# Tuning a minibinder against a Varibaculum RelE/ParE toxin

The starting design is a 67-residue minibinder that lays its first and third helices against the target, a type II toxin-antitoxin system RelE/ParE family toxin from Varibaculum.

Target sequence: MSARYTVSYTRAAYNDLRGISSYISNSLLAPESAKRQTENLREQIRDLDTLPLRYPLVGWEPWRSMGIRRVAAGKYVIFYEVDENQEKVEVIRVVYSGRNLEEITKDLEK

Starting binder: QRFFDDPDFRLLAAAQLSNFLEGEPDGANREAIIDAFLSTDFSDEKSLFDFFLRAALEQRERRKARQ

Predicted structure:
Amino acid sequence: MSARYTVSYTRAAYNDLRGISSYISNSLLAPESAKRQTENLREQIRDLDTLPLRYPLVGWEPWRSMGIRRVAAGKYVIFYEVDENQEKVEVIRVVYSGRNLEEITKDLEK
Amino acid sequence: QRFFDDPDFRLLAAAQLSNFLEGEPDGANREAIIDAFLSTDFSDEKSLFDFFLRAALEQRERRKARQ
Repeated sequence: MSARYTVSYTRAAYNDLRGISSYISNSLLAPESAKRQTENLREQIRDLDTLPLRYPLVGWEPWRSMGIRRVAAGKYVIFYEVDENQEKVEVIRVVYSGRNLEEITKDLEK
Repeated sequence: QRFFDDPDFRLLAAAQLSNFLEGEPDGANREAIIDAFLSTDFSDEKSLFDFFLRAALEQRERRKARQ
């Protein structure tokens, strides 16, 4: 059985998620979509409790040397850190990507 | 190609900054972060990620320093 990590948020990551929900609900006038997308993000974050090293490190400095990892989630990128000794994952930020997930995937397939 | 071609994208980045600032209690830090955002040329996705990661990690370090 694999270890199960404790997943937490920085203050910034917590506010990122709140802001995403508010933006979709209020600015896009789509409160149902806001709940669904926020729930999907929370689920992807919760799933980092298992095998959190499966996603790659950020590919450039200083983040790579700091051990910051990234995973795409819809139009957002989740940045997080793993402490293997403490079995903890800390989500640093959830950031709106400048490009949609489809284009990121195409770059990886080249 | 160009990172900020879409006006909606710039508004989304500004909204994300605003949400971060709601969690930053220190006025001098808020002003410094706003000045940095306004003076940064976000020419690519990497520069946006760098900005937001620095802001979050510096905030985390300030919070730890209170211990």

In helix 1, the binder's Gln16 hydrogen-bonds to the target's Asp16 and to the backbone of Val94 and Tyr96. Helix 3 covers the target's Trp60, Trp63 and neighboring strands, with a salt-bridging arginine near its far end.

Every structure here, and every gain, loss or tie, is computed rather than measured. Each variant is built on and compared with the best design so far, called the template. Mutations always refer to the binder.

## F52Y and Q59W

This variant's predicted hold on the target is far looser than the starting design's. In helix 3, Phe52 originally rests against the target's Arg93 and Val95, while Gln59 grazes its Arg11 and Ala12. Both mutations add bulk, but no reliable pose emerges to show whether either causes crowding.

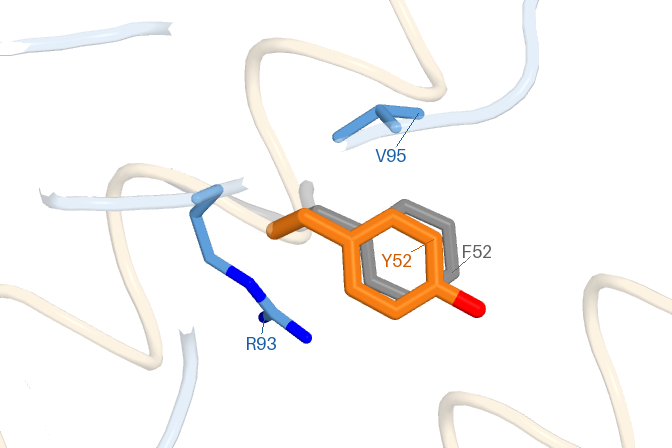
F52Y beside the target's Arg93 and Val95, with the old side chain gray, the new one orange and target residues blue. These views use one predicted model apiece and draw its polar contacts as dashes; only those that persist from model to model count as bonds in the text.

## K46S and Q59R

This pair performs far worse than the template in the prediction, again without a trustworthy pose. Serine shortens the helix 3 side chain that lies against the target's Trp60, and Arg59 may bring positive charge near its Arg11. Either could hurt.

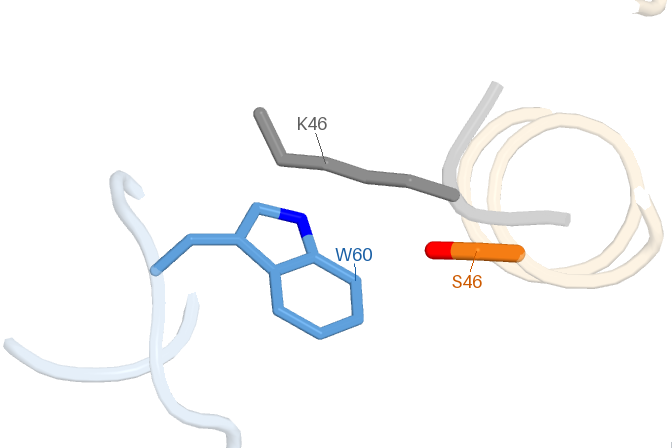
K46S near the target's Trp60, with the variant laid onto the earlier design's pose.

## N19F and E22A

These helix 1 mutations likely make a far tighter binder. Asn19 touches only the target's Gly19, whereas Phe19 spreads across its Asn15, Arg18, Gly19 and Ser22, adding a backbone hydrogen bond to Asn15. Glycine leaves an open patch on a helix that a flat ring can plausibly cover. Ala22 gives up the glutamate's faint contact with the target's Arg18. The mutations share the credit, and both enter the template.

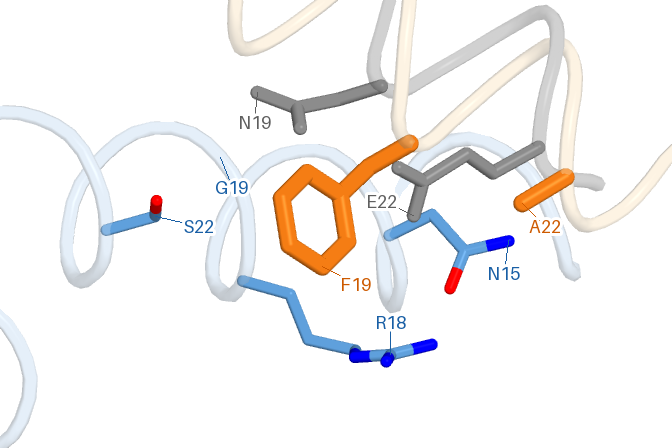
N19F and E22A with the target's Asn15, Arg18, Gly19 and Ser22.

## A15R and F49I

Together, these are predicted to stabilize the complex. In helix 1, Ala15 sits against the target's Gly19, while Arg15 reaches and hydrogen-bonds to its Tyr23. In helix 3, Ile49 keeps the phenylalanine's contacts with the target's Trp60 and Phe79 but drops Val77, Val95 and Ser97.

The binder shifts, and its Gln16 gains hydrogen bonds to the target's Asp16 and Arg93. A smaller residue at 49 may permit that reseating, though neither mutation is tested alone. Both are carried forward.

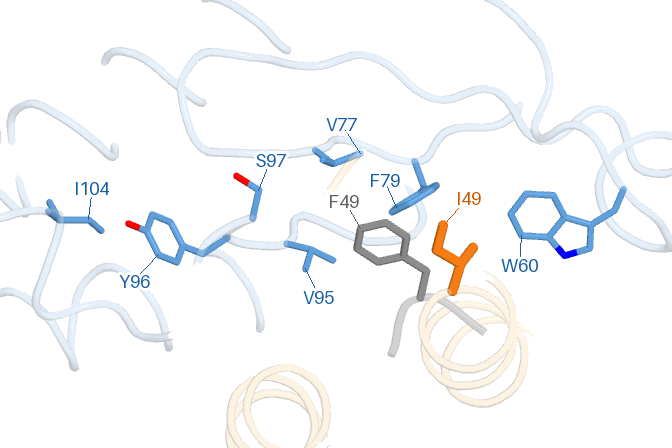
F49I among the target's Trp60, Val77, Phe79, Val95 and Ser97.

## F19L

With leucine here, the modelled grip is far weaker than the template's. Phe19 now covers the target's Asp16, Gly19 and Ile20, but Leu19 reaches only Gly19. The binder's Gln16 also loses its backbone hydrogen bond to Arg93. Hydrophobicity alone appears insufficient without the ring's breadth.

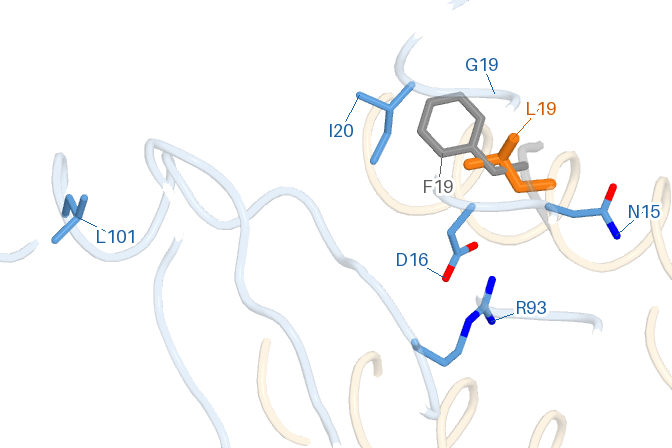
F19L against the target's Asp16, Gly19 and Ile20.

## D6H and F20W

Against the target, this variant is predicted to fare far worse than the template. The binder's loop residue Asp6 touches the target's Arg99, and His6 finds no lasting partner. In helix 1, Trp20 meets the target's Ala12 just as Phe20 does, while neighboring Phe19 loses the target's Asp16. Lost charge attraction or extra bulk could be responsible.

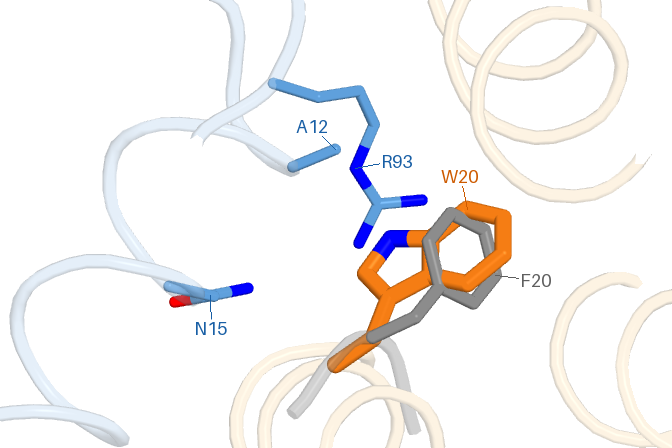
F20W near the target's Ala12, Asn15 and Arg93.

## R60A

R60A likely loosens binding a great deal. In helix 3, Arg60 forms salt bridges with Glu81 and Glu90 on the target's strands, whereas alanine merely brushes its Thr10. The pose moves, and the binder's Gln16 loses its hydrogen bonds to Asp16, Arg93 and Val94. The charge pairing seems to help position the whole binder.

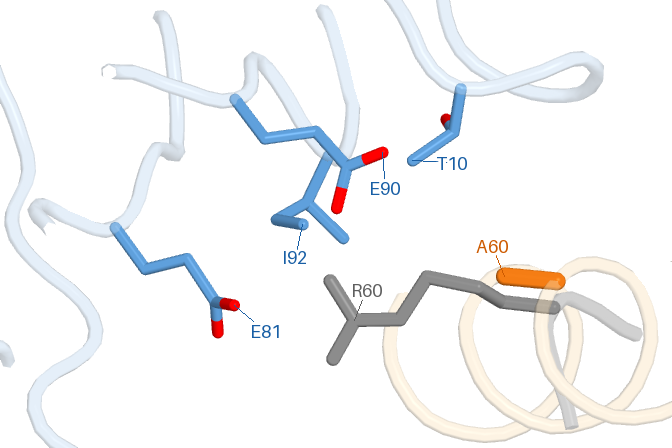
R60A with the target's Thr10, Glu81 and Glu90.

## Q16L and F19L

The computed outcome is a greatly destabilized complex, with no dependable pose. Leu16 lacks the amide that bonds to the target's Asp16 and Val94 backbone, and Leu19 removes the ring covering its Gly19. Since F19L is already very costly alone, this variant cannot establish what Gln16 is worth.

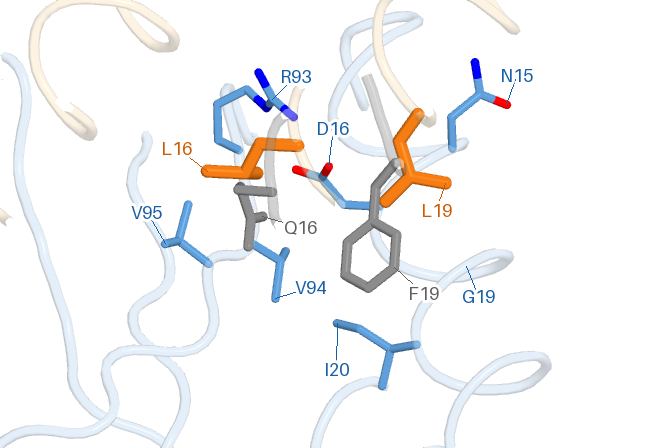
Q16L and F19L near the target's Asp16, Gly19, Ile20, Arg93 and Val94.

## D50A and Q59T

The expected hold is far looser than the template's, and the placement is uncertain. In helix 3, Asp50 hydrogen-bonds to the target's Trp60 and Trp63, which alanine's side chain cannot do. Gln59 now touches the target's Arg11 and bonds to its Ala12 backbone, perhaps beyond threonine's reach. Either loss could contribute.

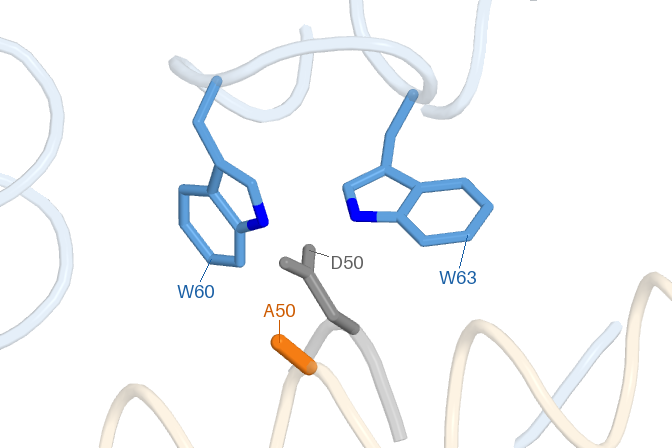
D50A beside the target's Trp60 and Trp63.

## R15L

This variant performs on par with the template in the prediction. Leu15 loses the arginine's hydrogen bond to the target's Tyr23 but still lies against that residue, suggesting the bond is dispensable. The template keeps Arg15.

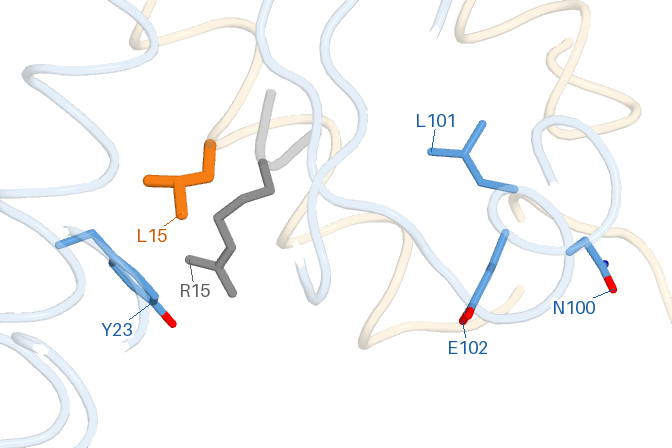
R15L with the target's Tyr23, Asn100, Leu101 and Glu102.

## R15V and A22M

This pair likely leaves binding neither tighter nor looser. Val15 trades the hydrogen bond for nonpolar contact with the target's Gly19 and Tyr23. Position 22 stays peripheral, with alanine skimming the target's Asn15 and methionine its Arg18. The pose shifts, and gains and losses elsewhere apparently balance. The template is unchanged.

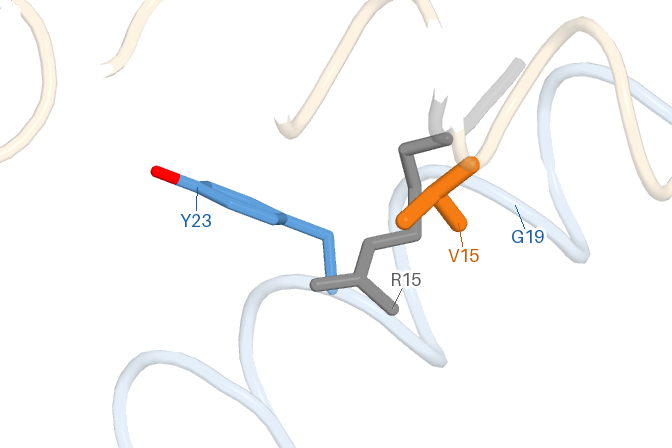
R15V near the target's Gly19 and Tyr23, with the old binder laid onto the new pose.

## D5E and Q59K

These mutations are predicted to destabilize the complex severely. In the binder's loop, Asp5 makes a backbone hydrogen bond with the target's Ser97, which Glu5 does not keep. Lys59 loses the glutamine's bond to the target's Ala12 and only grazes Arg11, possibly repelled by its like charge. As the binder moves, its Gln16 also loses the target's Asp16, Arg93 and Val95.

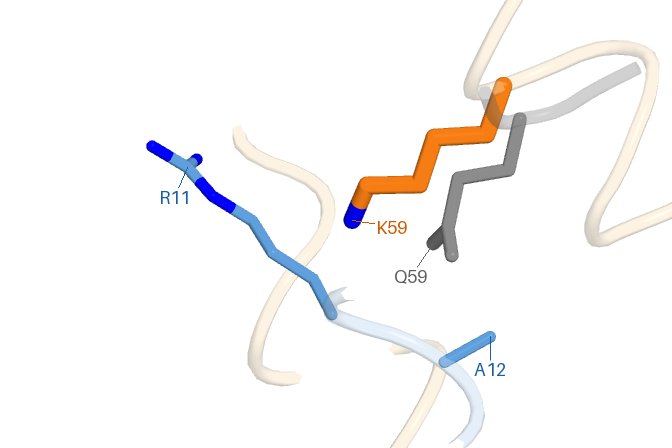
Q59K beside the target's Arg11 and Ala12.

## F52L

Judged against the template, this variant's predicted hold is firmer. Phe52 by now leans on the target's Val95 and makes a backbone hydrogen bond to Arg93. Leu52 preserves these contacts and also nestles against Arg93, so a compact, branched side chain may fit this strand better. F52L joins the template.

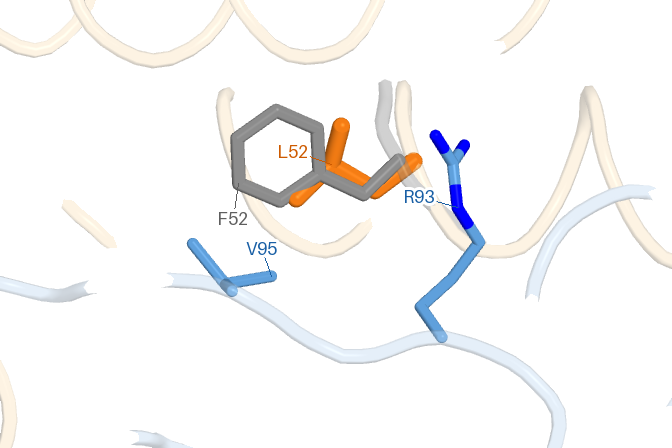
F52L against the target's Arg93 and Val95.

## F19M

Methionine performs far worse than the template in the model. It leaves the target's Asp16, Gly19 and Ile20 for Asn15 and Arg18. The pose shifts, and the binder's Phe3 loses the target's Arg70, Ala72 and Val77. A flexible chain seems a poor substitute for the flat ring.

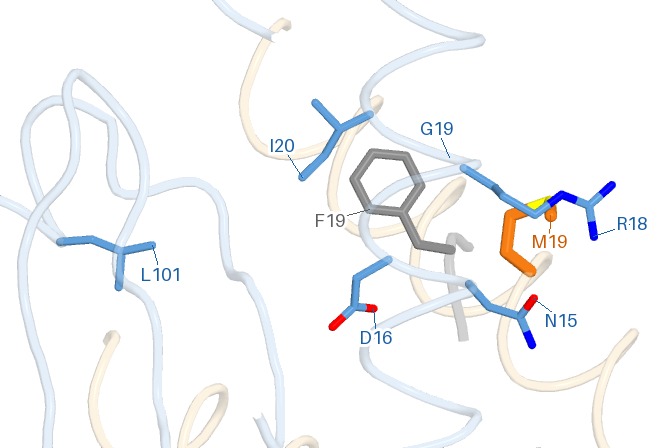
F19M with the target's Asn15, Asp16, Arg18, Gly19 and Ile20.

## F19N and D50S

This combination likely gives a far looser binder. Asn19 retains only the target's Asp16, and the binder's Phe3 again loses contacts. Ser50 keeps the aspartate's hydrogen bonds to the target's Trp60 and Trp63. The missing ring is the likelier cause, given the other results at 19, although losing the charge at 50 could contribute.

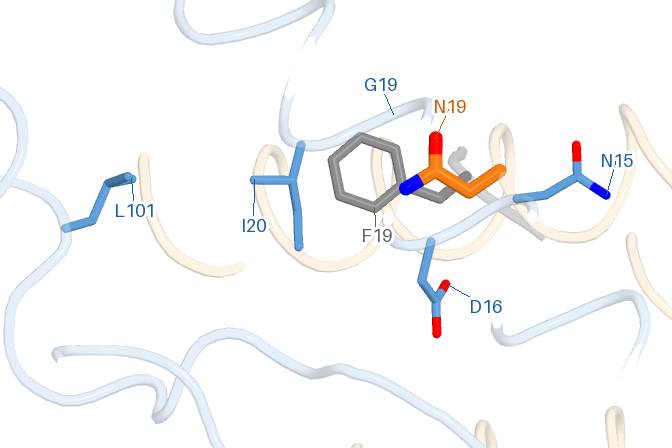
F19N near the target's Asp16, Gly19 and Ile20.

## L52W

Tryptophan is predicted to destabilize the complex. It meets the target's Arg93 and Val95 as leucine does, so local contacts do not explain the drop. Its bulk may drive the accompanying shift, in which the binder's Phe3 parts from the target's Arg70, Ala72 and Val77.

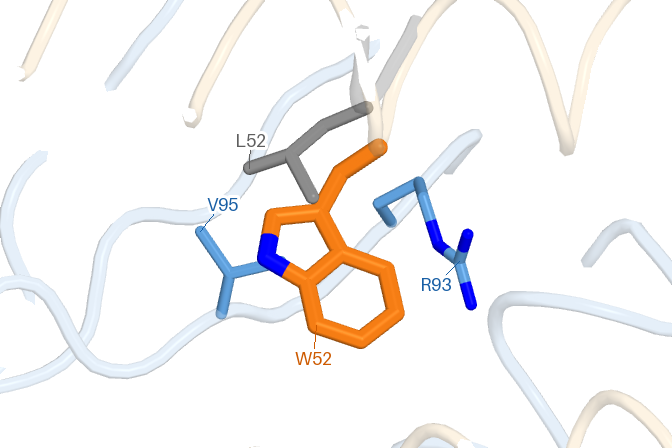
L52W against the target's Arg93 and Val95.

## D5Q and K46I

This variant's computed hold is far looser than the template's. Gln5 loses the aspartate's slight touch on the target's Ser97. Ile46 keeps the lysine's contact with the target's Trp60 and adds Ile104 and Leu108, but the binder shifts and its Phe3 loses the same patch. The added hydrophobic contact apparently fails to compensate.

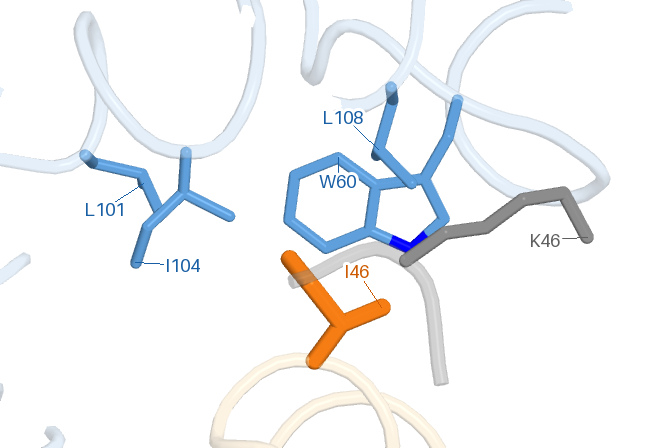
K46I among the target's Trp60, Ile104 and Leu108.

## What the predictions favor

The best design is the F52L variant, which also carries A15R, N19F, E22A and F49I. It is predicted to bind far better than the starting design, with a confidently modelled interface.

Final binder: QRFFDDPDFRLLAARQLSFFLAGEPDGANREAIIDAFLSTDFSDEKSLIDFLLRAALEQRERRKARQ

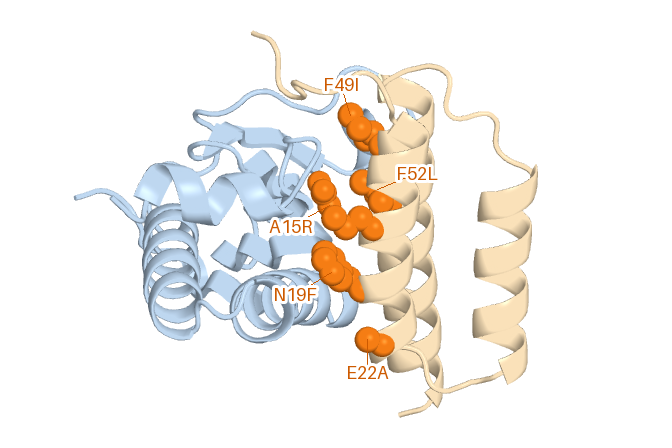
The final complex, with the target pale blue, the binder pale orange and side chains that differ from the start as orange spheres.

The clearest predicted preferences are for phenylalanine at binder position 19, over the target's Gly19, arginine at 60, facing its Glu81 and Glu90, and leucine at 52, against its Arg93 and Val95. Position 15 accepts arginine, leucine or valine, and 22 appears tolerant.

Other contacts look worth preserving, though none is tested in isolation. The binder's Gln16 bonds to the target's Asp16 and strand backbone, Asp50 bonds to its Trp60 and Trp63, and Gln59 meets its Arg11. The binder's Ile49, Leu53 and Leu57 cover the hydrophobic surface around the target's Trp60, Trp63, Phe79 and Ile92, while Phe3 rests by its Val77.

The predictions argue against removing the ring at 19, removing the arginine at 60 or placing bulky aromatics at 52. Replacing Lys46 or Gln59 also calls for caution, although those mutations only appear in pairs.